Interviewer: How does a nanobody hold a surface that mixes greasy side chains with charged ones that prefer water? That is the problem posed by this two-component system response regulator from Bacteroidota.

The target: MKKKLMAIDDEKSIRFILESTFKSDYDIISWDNGLDALNDLQSGNLPDLIICDIEMPQMDGFEFITQVRASGFFDDIPLIMLSGKEDSKDKVRCFETGADDYLLKPFNPKELKARISRRLKSRDMFLERFGN

The starting nanobody: DVQLVESGGGLVHPGGSLRLSCAASGRTSGILVMGWFRQAPGKDREFVAAINVNDGSTYYADSVQGRFTISRDNDKNSVYLQMNSLKPEDTAVYYCAAFDPDLEPSGKSFAQYWGRGTQVTVSS

Backbone model:
């Protein structure tokens, strides 16, 4: 059974690249804004990992992480942030707000694939040891 | 190691049609997405259309949606851009591009491979 990815980025070209790159190995669904993605989570459609852009209109990536981590229902989903610019304050803020990883755009798809795989492996190992 | 060759450009009157072709040769097995960009004089290169060569899914710039159609022929490692209802604003050099997800992205478009371009001129 394929792992599920949720991708959130307001740029249609980025969503097309992500979907094209990952659909052979994952069930990937993408959203063009944080609010619609959050509504999907709240309806119980839980991914195994989230890829989220920082710079989005209305609900930016920081606000999105905050909402995800405040939930008692989906607060533990691994989350990788994508950023369009190198900014040490944004990087620090991402991790302080609850992101598990951070990657600059344009990203190397092979690197992103490896980071996704590592985060999913770590979650599976945690669930094997402590969950059920 | 991958070469892209565009053809089919030319001069056409407004409202006319033109079909661009892009043939890929070399080590093409890693290419996942092929597409078209265009650059008018004095302007930045802009995205036009893309196709996932494995599943045929497509993506279009808003400015060409409904007028242009991208398609593929995997037996010939080729993609095509059917351009209908052409406008003077479509005048540009059109570049074929290809993306391999296993390679480092090249610039903002991610595409690593580019053709030399073919001129499209829409003029009355």
């Amino acid at each position: 059974m394929k792992k599920k990815l949720m991708a959130i980025d307001d740029e249609k070209s980025i969503r097309f690249i992500l979907e094209s790159t990952f659909k052979s190995d994952y069930d990937i669904i993408s959203w063009d804004n944080g609010l619609d993605a959050l509504n999907d989570l709240q309806s119980g459609n839980l991914p195994d990992l989230i890829i989220c852009d920082i710079e989005m209109p209305q609900m930016d990536g920081f606000e999105f992480i905050t909402q995800v981590r405040a939930s008692g229902f989906f607060d533990d989903i691994p989350l990788i942030m994508l950023s369009g610019k190198e900014d040490s304050k944004d990087k620090v803020r991402c991790f302080e707000t609850g992101a598990d990883d951070y990657l600059l755009k344009p990203f190397n798809p092979k690197e992103l694939k490896a980071r996704i795989s590592r985060r999913l492996k770590s979650r599976d190992m945690f669930l094997e040891r402590f969950g059920n | 190691d991958v070469q892209l060759v565009e053809s089919g450009g030319g001069l056409v009157h407004p409202g006319g049609s033109l079909r661009l072709s892009c043939a890929a040769s070399g080590r093409t097995s890693g290419i996942l997405v092929m597409g078209w960009f265009r650059q008018a004089p004095g302007k930045d290169r802009e995205f036009v259309a893309a196709i996932n060569v494995n599943d045929g899914s497509t993506y279009y710039a808003d400015s060409v949606q409904g007028r242009f159609t991208i398609s593929r022929d995997n037996d010939k490692n080729s993609v095509y851009l059917q351009m209908n209802s052409l406008k003077p604003e479509d005048t540009a050099v059109y570049y074929c591009a290809a993306f391999d997800p296993d390679l480092e992205p090249s610039g903002k478009s991610f595409a690593q491979y580019w053709g030399r371009g073919t001129q499209v001129t829409v003029s009355s």

Designer: Every structure and binding effect here is a computational prediction, with no experimental measurement behind it. Numbering runs sequentially along each chain, without an antibody scheme. Each mutant derives from the template, the best design so far.

Interviewer: Binder Ser57, in CDR2, grazes target Phe16 and Lys23, while Ala111, in CDR3, has no stable contact. Is Ser57→Asp/Ala111→Phe predicted to bind less well than the starting design?

Designer: No, better binding is predicted, and this becomes the template. Asp57 rests against target Phe16 and forms a salt bridge with Lys23, while binder Phe111 reaches target Ile17. Either charge pairing or hydrophobic burial could contribute.

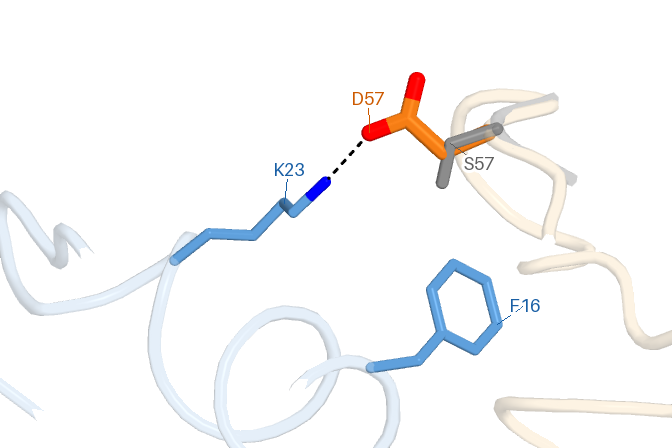
Ser57→Asp beside target Phe16 and Lys23, with the old side chain gray, the new one orange and target residues blue. Dashes in these pictures mark polar contacts in a single prediction; some don't hold up in repeat predictions, and the text doesn't count them.

Interviewer: In CDR1, Leu32 lies against target Ser20, and Val33 against target Phe16. Is Leu32→Val/Val33→Asp expected to keep, gain or lose binding?

Designer: It is expected to lose binding. Val32 hardly reaches target Ser20, though Asp33 hydrogen-bonds to it and still meets Phe16. That bond may not repay burying a charge beside an aromatic ring.

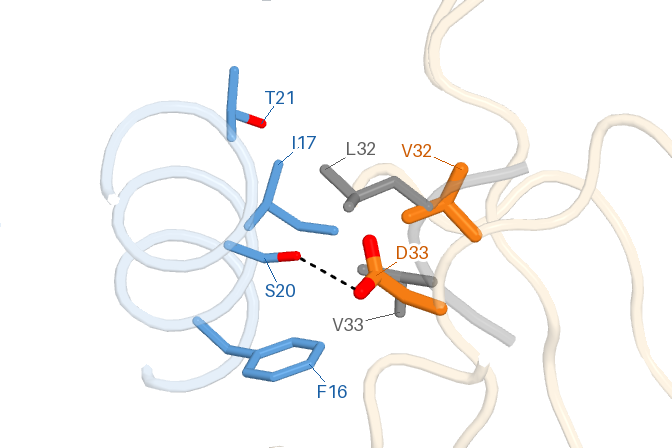
Leu32→Val/Val33→Asp with target Phe16, Ile17, Ser20 and Thr21.

Interviewer: Ile51 in CDR2 skims target Phe16, and Phe99 in CDR3 covers target Ile17 and Pro109. Would Ile51→Val/Phe99→Trp strengthen the modelled grip?

Designer: No, the predicted grip is far weaker. Both replacements keep those partners, and new contacts appear elsewhere, so the contacts don't explain the loss.

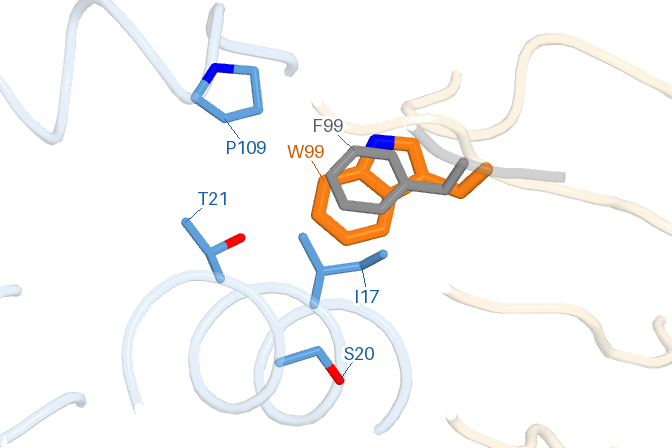
Phe99→Trp with target Ile17, Ser20, Thr21 and Pro109.

Interviewer: Asn52 in CDR2 hydrogen-bonds to target Ser20, and Asp102 in CDR3 brushes target Lys110. With Asn52→Tyr/Asp102→Tyr, is computed binding tightened or loosened?

Designer: Greatly loosened, by the look of the prediction. The binder cannot be placed reliably, so crowding by the larger rings is only a guess.

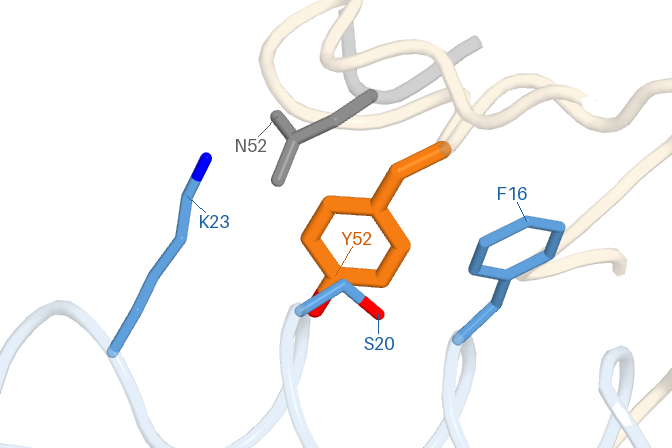
Asn52→Tyr with target Phe16, Ser20 and Lys23.

Interviewer: Ala50 in CDR2 sits against target Phe16, and binder Phe111 against target Ile17. Is Ala50→Ile/Phe111→Met harmful or helpful?

Designer: Neither, as modelled, so the template stays. Ile50 still meets target Phe16, now joined by binder Asn52, while Met111 finds no lasting partner. A gain and a loss may cancel.

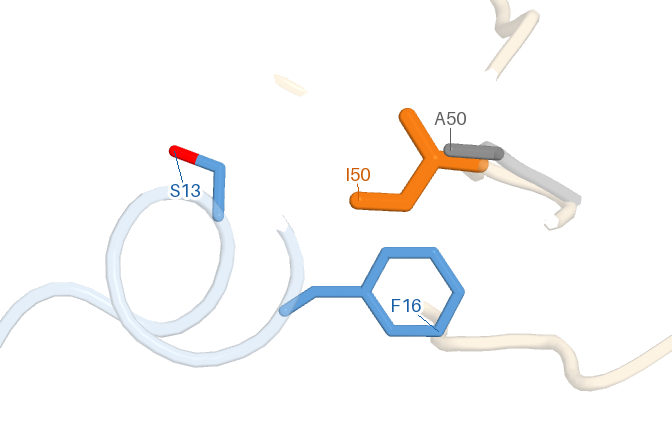
Ala50→Ile with target Ser13 and Phe16.

Interviewer: Binder Asn52 bonds to target Ser20, and Phe110 in CDR3 nestles against target Ile14, Pro106 and Phe107. Would Asn52→Arg/Phe110→Tyr be expected to bind less well than the template?

Designer: Yes, weaker binding is predicted. Tyr110 adds target Ile17, and Arg52 keeps the hydrogen bond while contacting target Phe16. But the arginine approaches target Lys23, whose salt bridge to binder Asp57 disappears. Repulsion is plausible, though the tyrosine may share the blame.

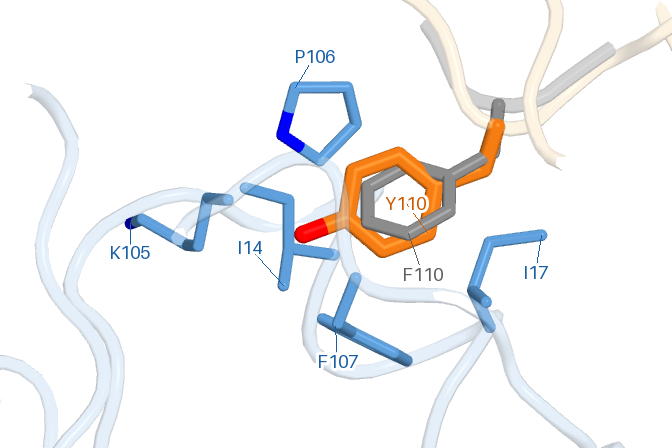
Phe110→Tyr with target Ile14, Ile17, Lys105, Pro106 and Phe107.

Interviewer: Binder Val33 touches target Phe16, and binder Asn52 bonds to target Ser20. Is Val33→His/Asn52→Met predicted to keep, gain or lose binding?

Designer: A large loss is expected, and no trustworthy bound arrangement emerges. Methionine cannot reproduce asparagine's hydrogen bonding, and histidine may fit poorly, but both explanations are conjecture.

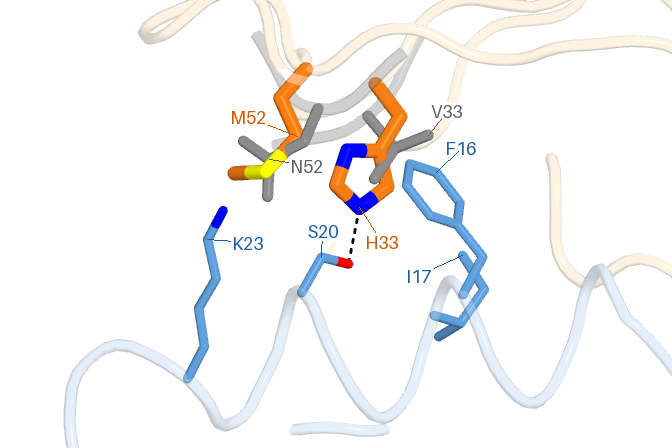
Val33→His/Asn52→Met with target Phe16, Ile17, Ser20 and Lys23.

Interviewer: Binder Leu32 meets target Ser20, while binder Asp57 engages target Phe16 and Lys23. Would Leu32→Phe/Asp57→Ser strengthen the predicted hold?

Designer: No, the computed hold weakens sharply. Phe32 still meets target Ser20, and binder Asp102 gains a salt bridge to target Lys110, but Ser57 scarcely reaches its partners. Losing the Lys23 bridge probably contributes, as might phenylalanine's bulk.

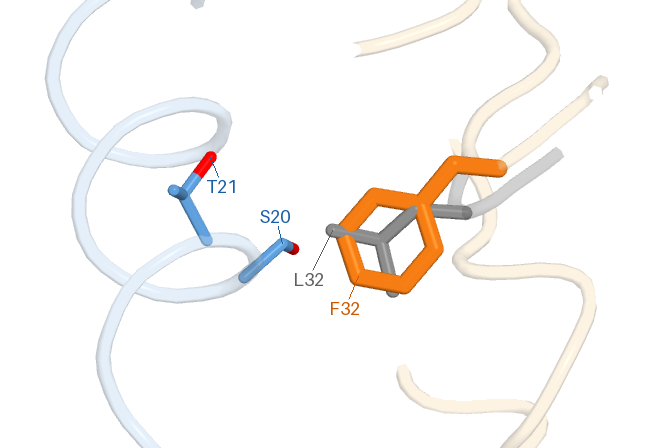
Leu32→Phe with target Ser20 and Thr21.

Interviewer: In CDR2, Ile51 grazes target Phe16, and Asp55 forms a salt bridge with target Lys23. Does Ile51→Leu/Asp55→Leu tighten or loosen modelled binding?

Designer: It loosens in the prediction. Leu51 remains marginal, and Leu55 only brushes the lysine. The missing charge pair is the likeliest cause.

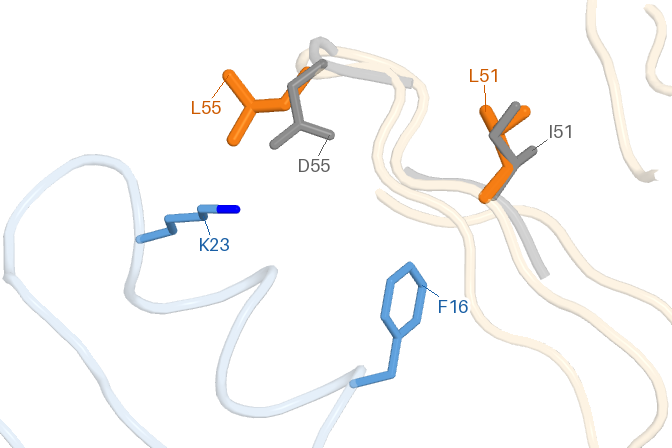
Ile51→Leu/Asp55→Leu with target Phe16 and Lys23.

Interviewer: In CDR3, Leu103 skims target Asn108 and Pro109, and the binder's Lys108 has no regular partner. Is Leu103→Pro/Lys108→Glu harmful or helpful?

Designer: Helpful, the prediction says, and both enter the template. Pro103 makes no persistent contact, and Glu108 just grazes target Pro106. Elsewhere, binder Phe47 gains target Lys12, and binder Tyr59 gains target Arg15 and Glu19. The benefit may be indirect, through a stiffer loop or a charge better suited to this lysine-rich site.

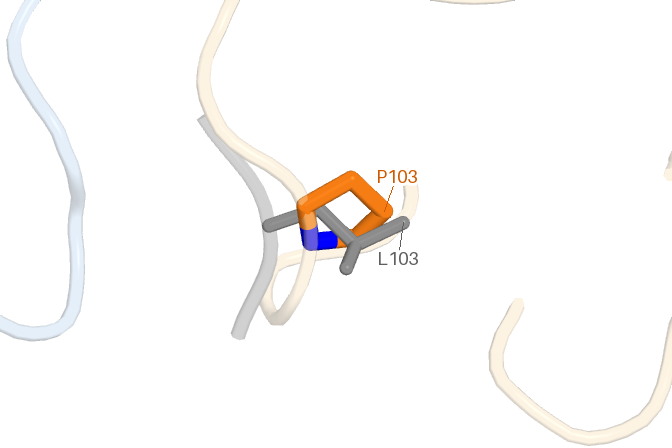
Leu103→Pro, with no target residue near enough to draw.

Interviewer: Binder Asp57 contacts target Phe16 and pairs with Lys23, while Ser109 in CDR3 brushes target Pro106. Is weaker binding expected from Asp57→Thr/Ser109→Glu?

Designer: Yes, weaker binding is predicted. Thr57 keeps the packing but trades the salt bridge for a hydrogen bond, and Glu109 stays peripheral. This again suggests that charge matters at binder position 57, although other contacts shift too.

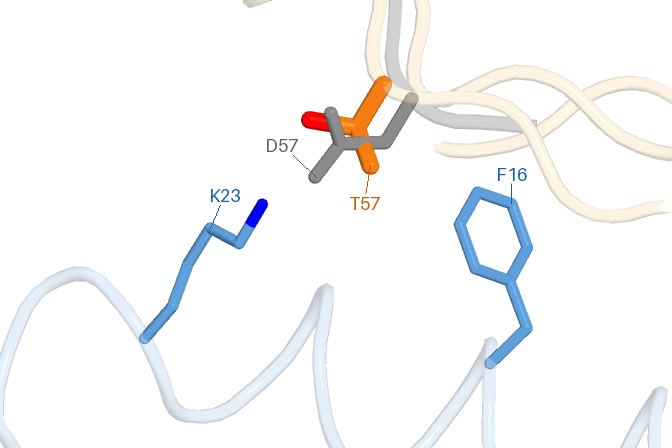
Asp57→Thr with target Phe16 and Lys23.

Interviewer: Pro105 in CDR3 lies along target Pro106, Phe107 and Asn108. Is Pro105→Val expected to keep, gain or lose binding?

Designer: A loss is expected. Val105 has no stable contact, binder Pro101 leaves target Pro109, and binder Glu104 loses its hydrogen bond to target Asn108. Uncovering this target loop with nothing to fill the gap seems costly.

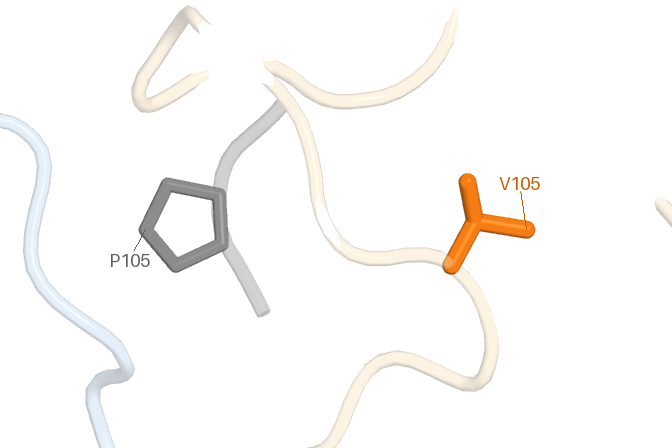
Pro105→Val, with the old binder overlaid on the new pose and no target residue near enough to draw.

Interviewer: Tyr59 in CDR2 leans on target Lys12, Arg15 and Phe16 and hydrogen-bonds to Glu19. Would Tyr59→Glu strengthen the computed grip?

Designer: Yes, predicted binding strengthens, and Glu59 joins the template. It retains only target Lys12 and Phe16, so a negative charge near the lysine may be worth more than the ring's wider contacts.

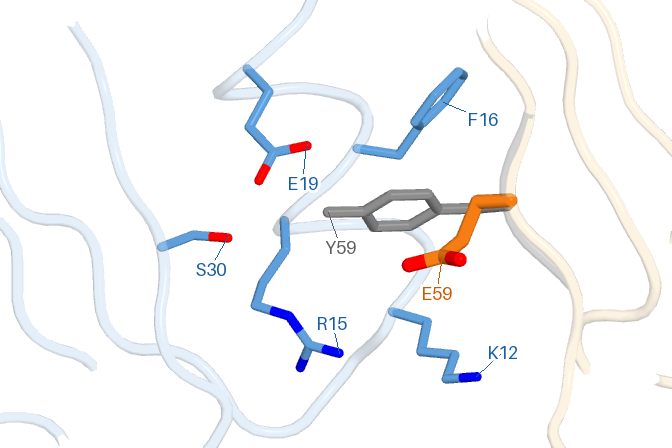
Tyr59→Glu with target Lys12, Arg15, Phe16 and Glu19.

Interviewer: In CDR3, Pro101 rests on target Pro109, and Gly107 skims target Pro106. With Pro101→Val/Gly107→Ser, is predicted binding tightened or loosened?

Designer: Seemingly neither, as computed, so the template stands. Val101 grazes target Pro109 and Lys110, and binder Ser107 stays marginal. Binder Pro105 slips off target Pro106 and Phe107, and the contacts don't explain why that is tolerated.

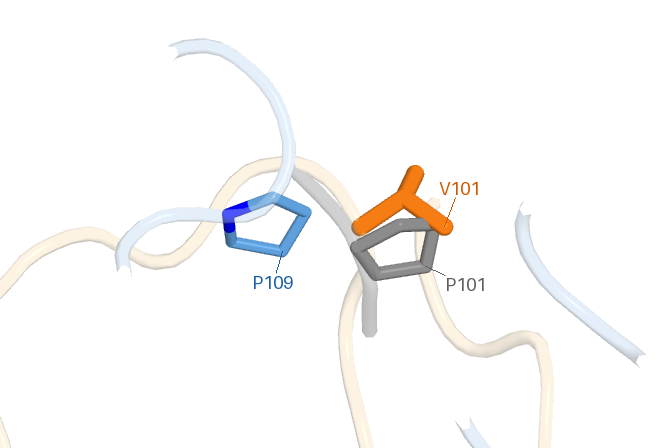
Pro101→Val with target Pro109.

Interviewer: Binder Pro105 covers target Pro106, Phe107 and Asn108, while its CDR3 neighbor Ser106 has no consistent contact. Is Pro105→Gln/Ser106→Ile harmful or helpful?

Designer: Helpful, as predicted, and both are kept. Gln105 has no firm contact, but Ile106 takes over all three partners. Binder Pro103 settles onto target Asn108 and Pro109 as binder Pro101 lets go. Isoleucine plausibly supplies the coverage that the Val105 mutant lacks.

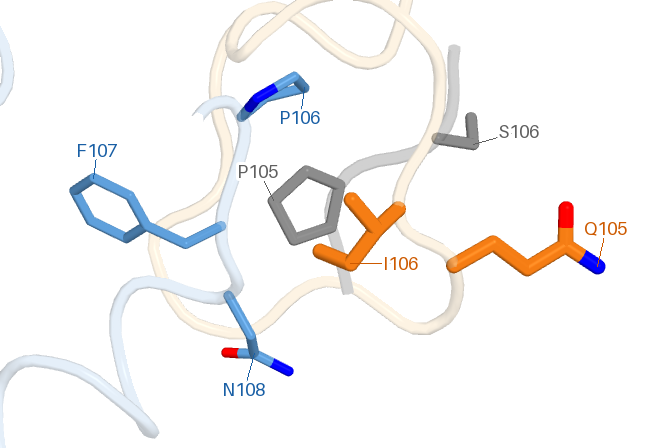
Pro105→Gln/Ser106→Ile with target Pro106, Phe107 and Asn108, the old binder overlaid on the new pose.

Interviewer: Which design is best overall?

Designer: That last mutant, predicted to bind far better than the start, with a confidently modelled interface. It carries Ser57→Asp/Tyr59→Glu/Leu103→Pro/Pro105→Gln/Ser106→Ile/Lys108→Glu/Ala111→Phe.

Its sequence: DVQLVESGGGLVHPGGSLRLSCAASGRTSGILVMGWFRQAPGKDREFVAAINVNDGDTEYADSVQGRFTISRDNDKNSVYLQMNSLKPEDTAVYYCAAFDPDPEQIGESFFQYWGRGTQVTVSS

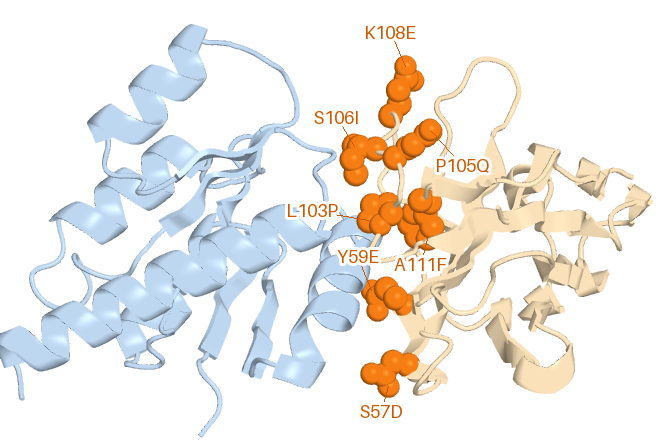
The final complex, with the target pale blue, the binder pale orange and side chains that differ from the start as orange spheres.

Interviewer: What does this target want from a binder?

Designer: The predictions favor a hydrophobic center edged with acids. Binder Val33 and Ala50 meet target Phe16, while binder Phe99, Phe110 and Phe111 gather around target Ile17. Binder Pro103 and Ile106 give nonpolar cover to the target stretch from Pro106 to Pro109, and binder Leu32 and Asn52 hold target Ser20.

Around these, the final model pairs binder Asp55 and Asp57 with target Lys23, binder Glu59 and Asp62 with target Lys12, and binder Asp102 with target Lys110.

The predictions discourage removing the acids facing target Lys23 or leaving the target loop uncovered. They also disfavor polar residues at binder position 33, bulky or positive ones at 52, and tryptophan at 99, though those warnings all rest on paired substitutions.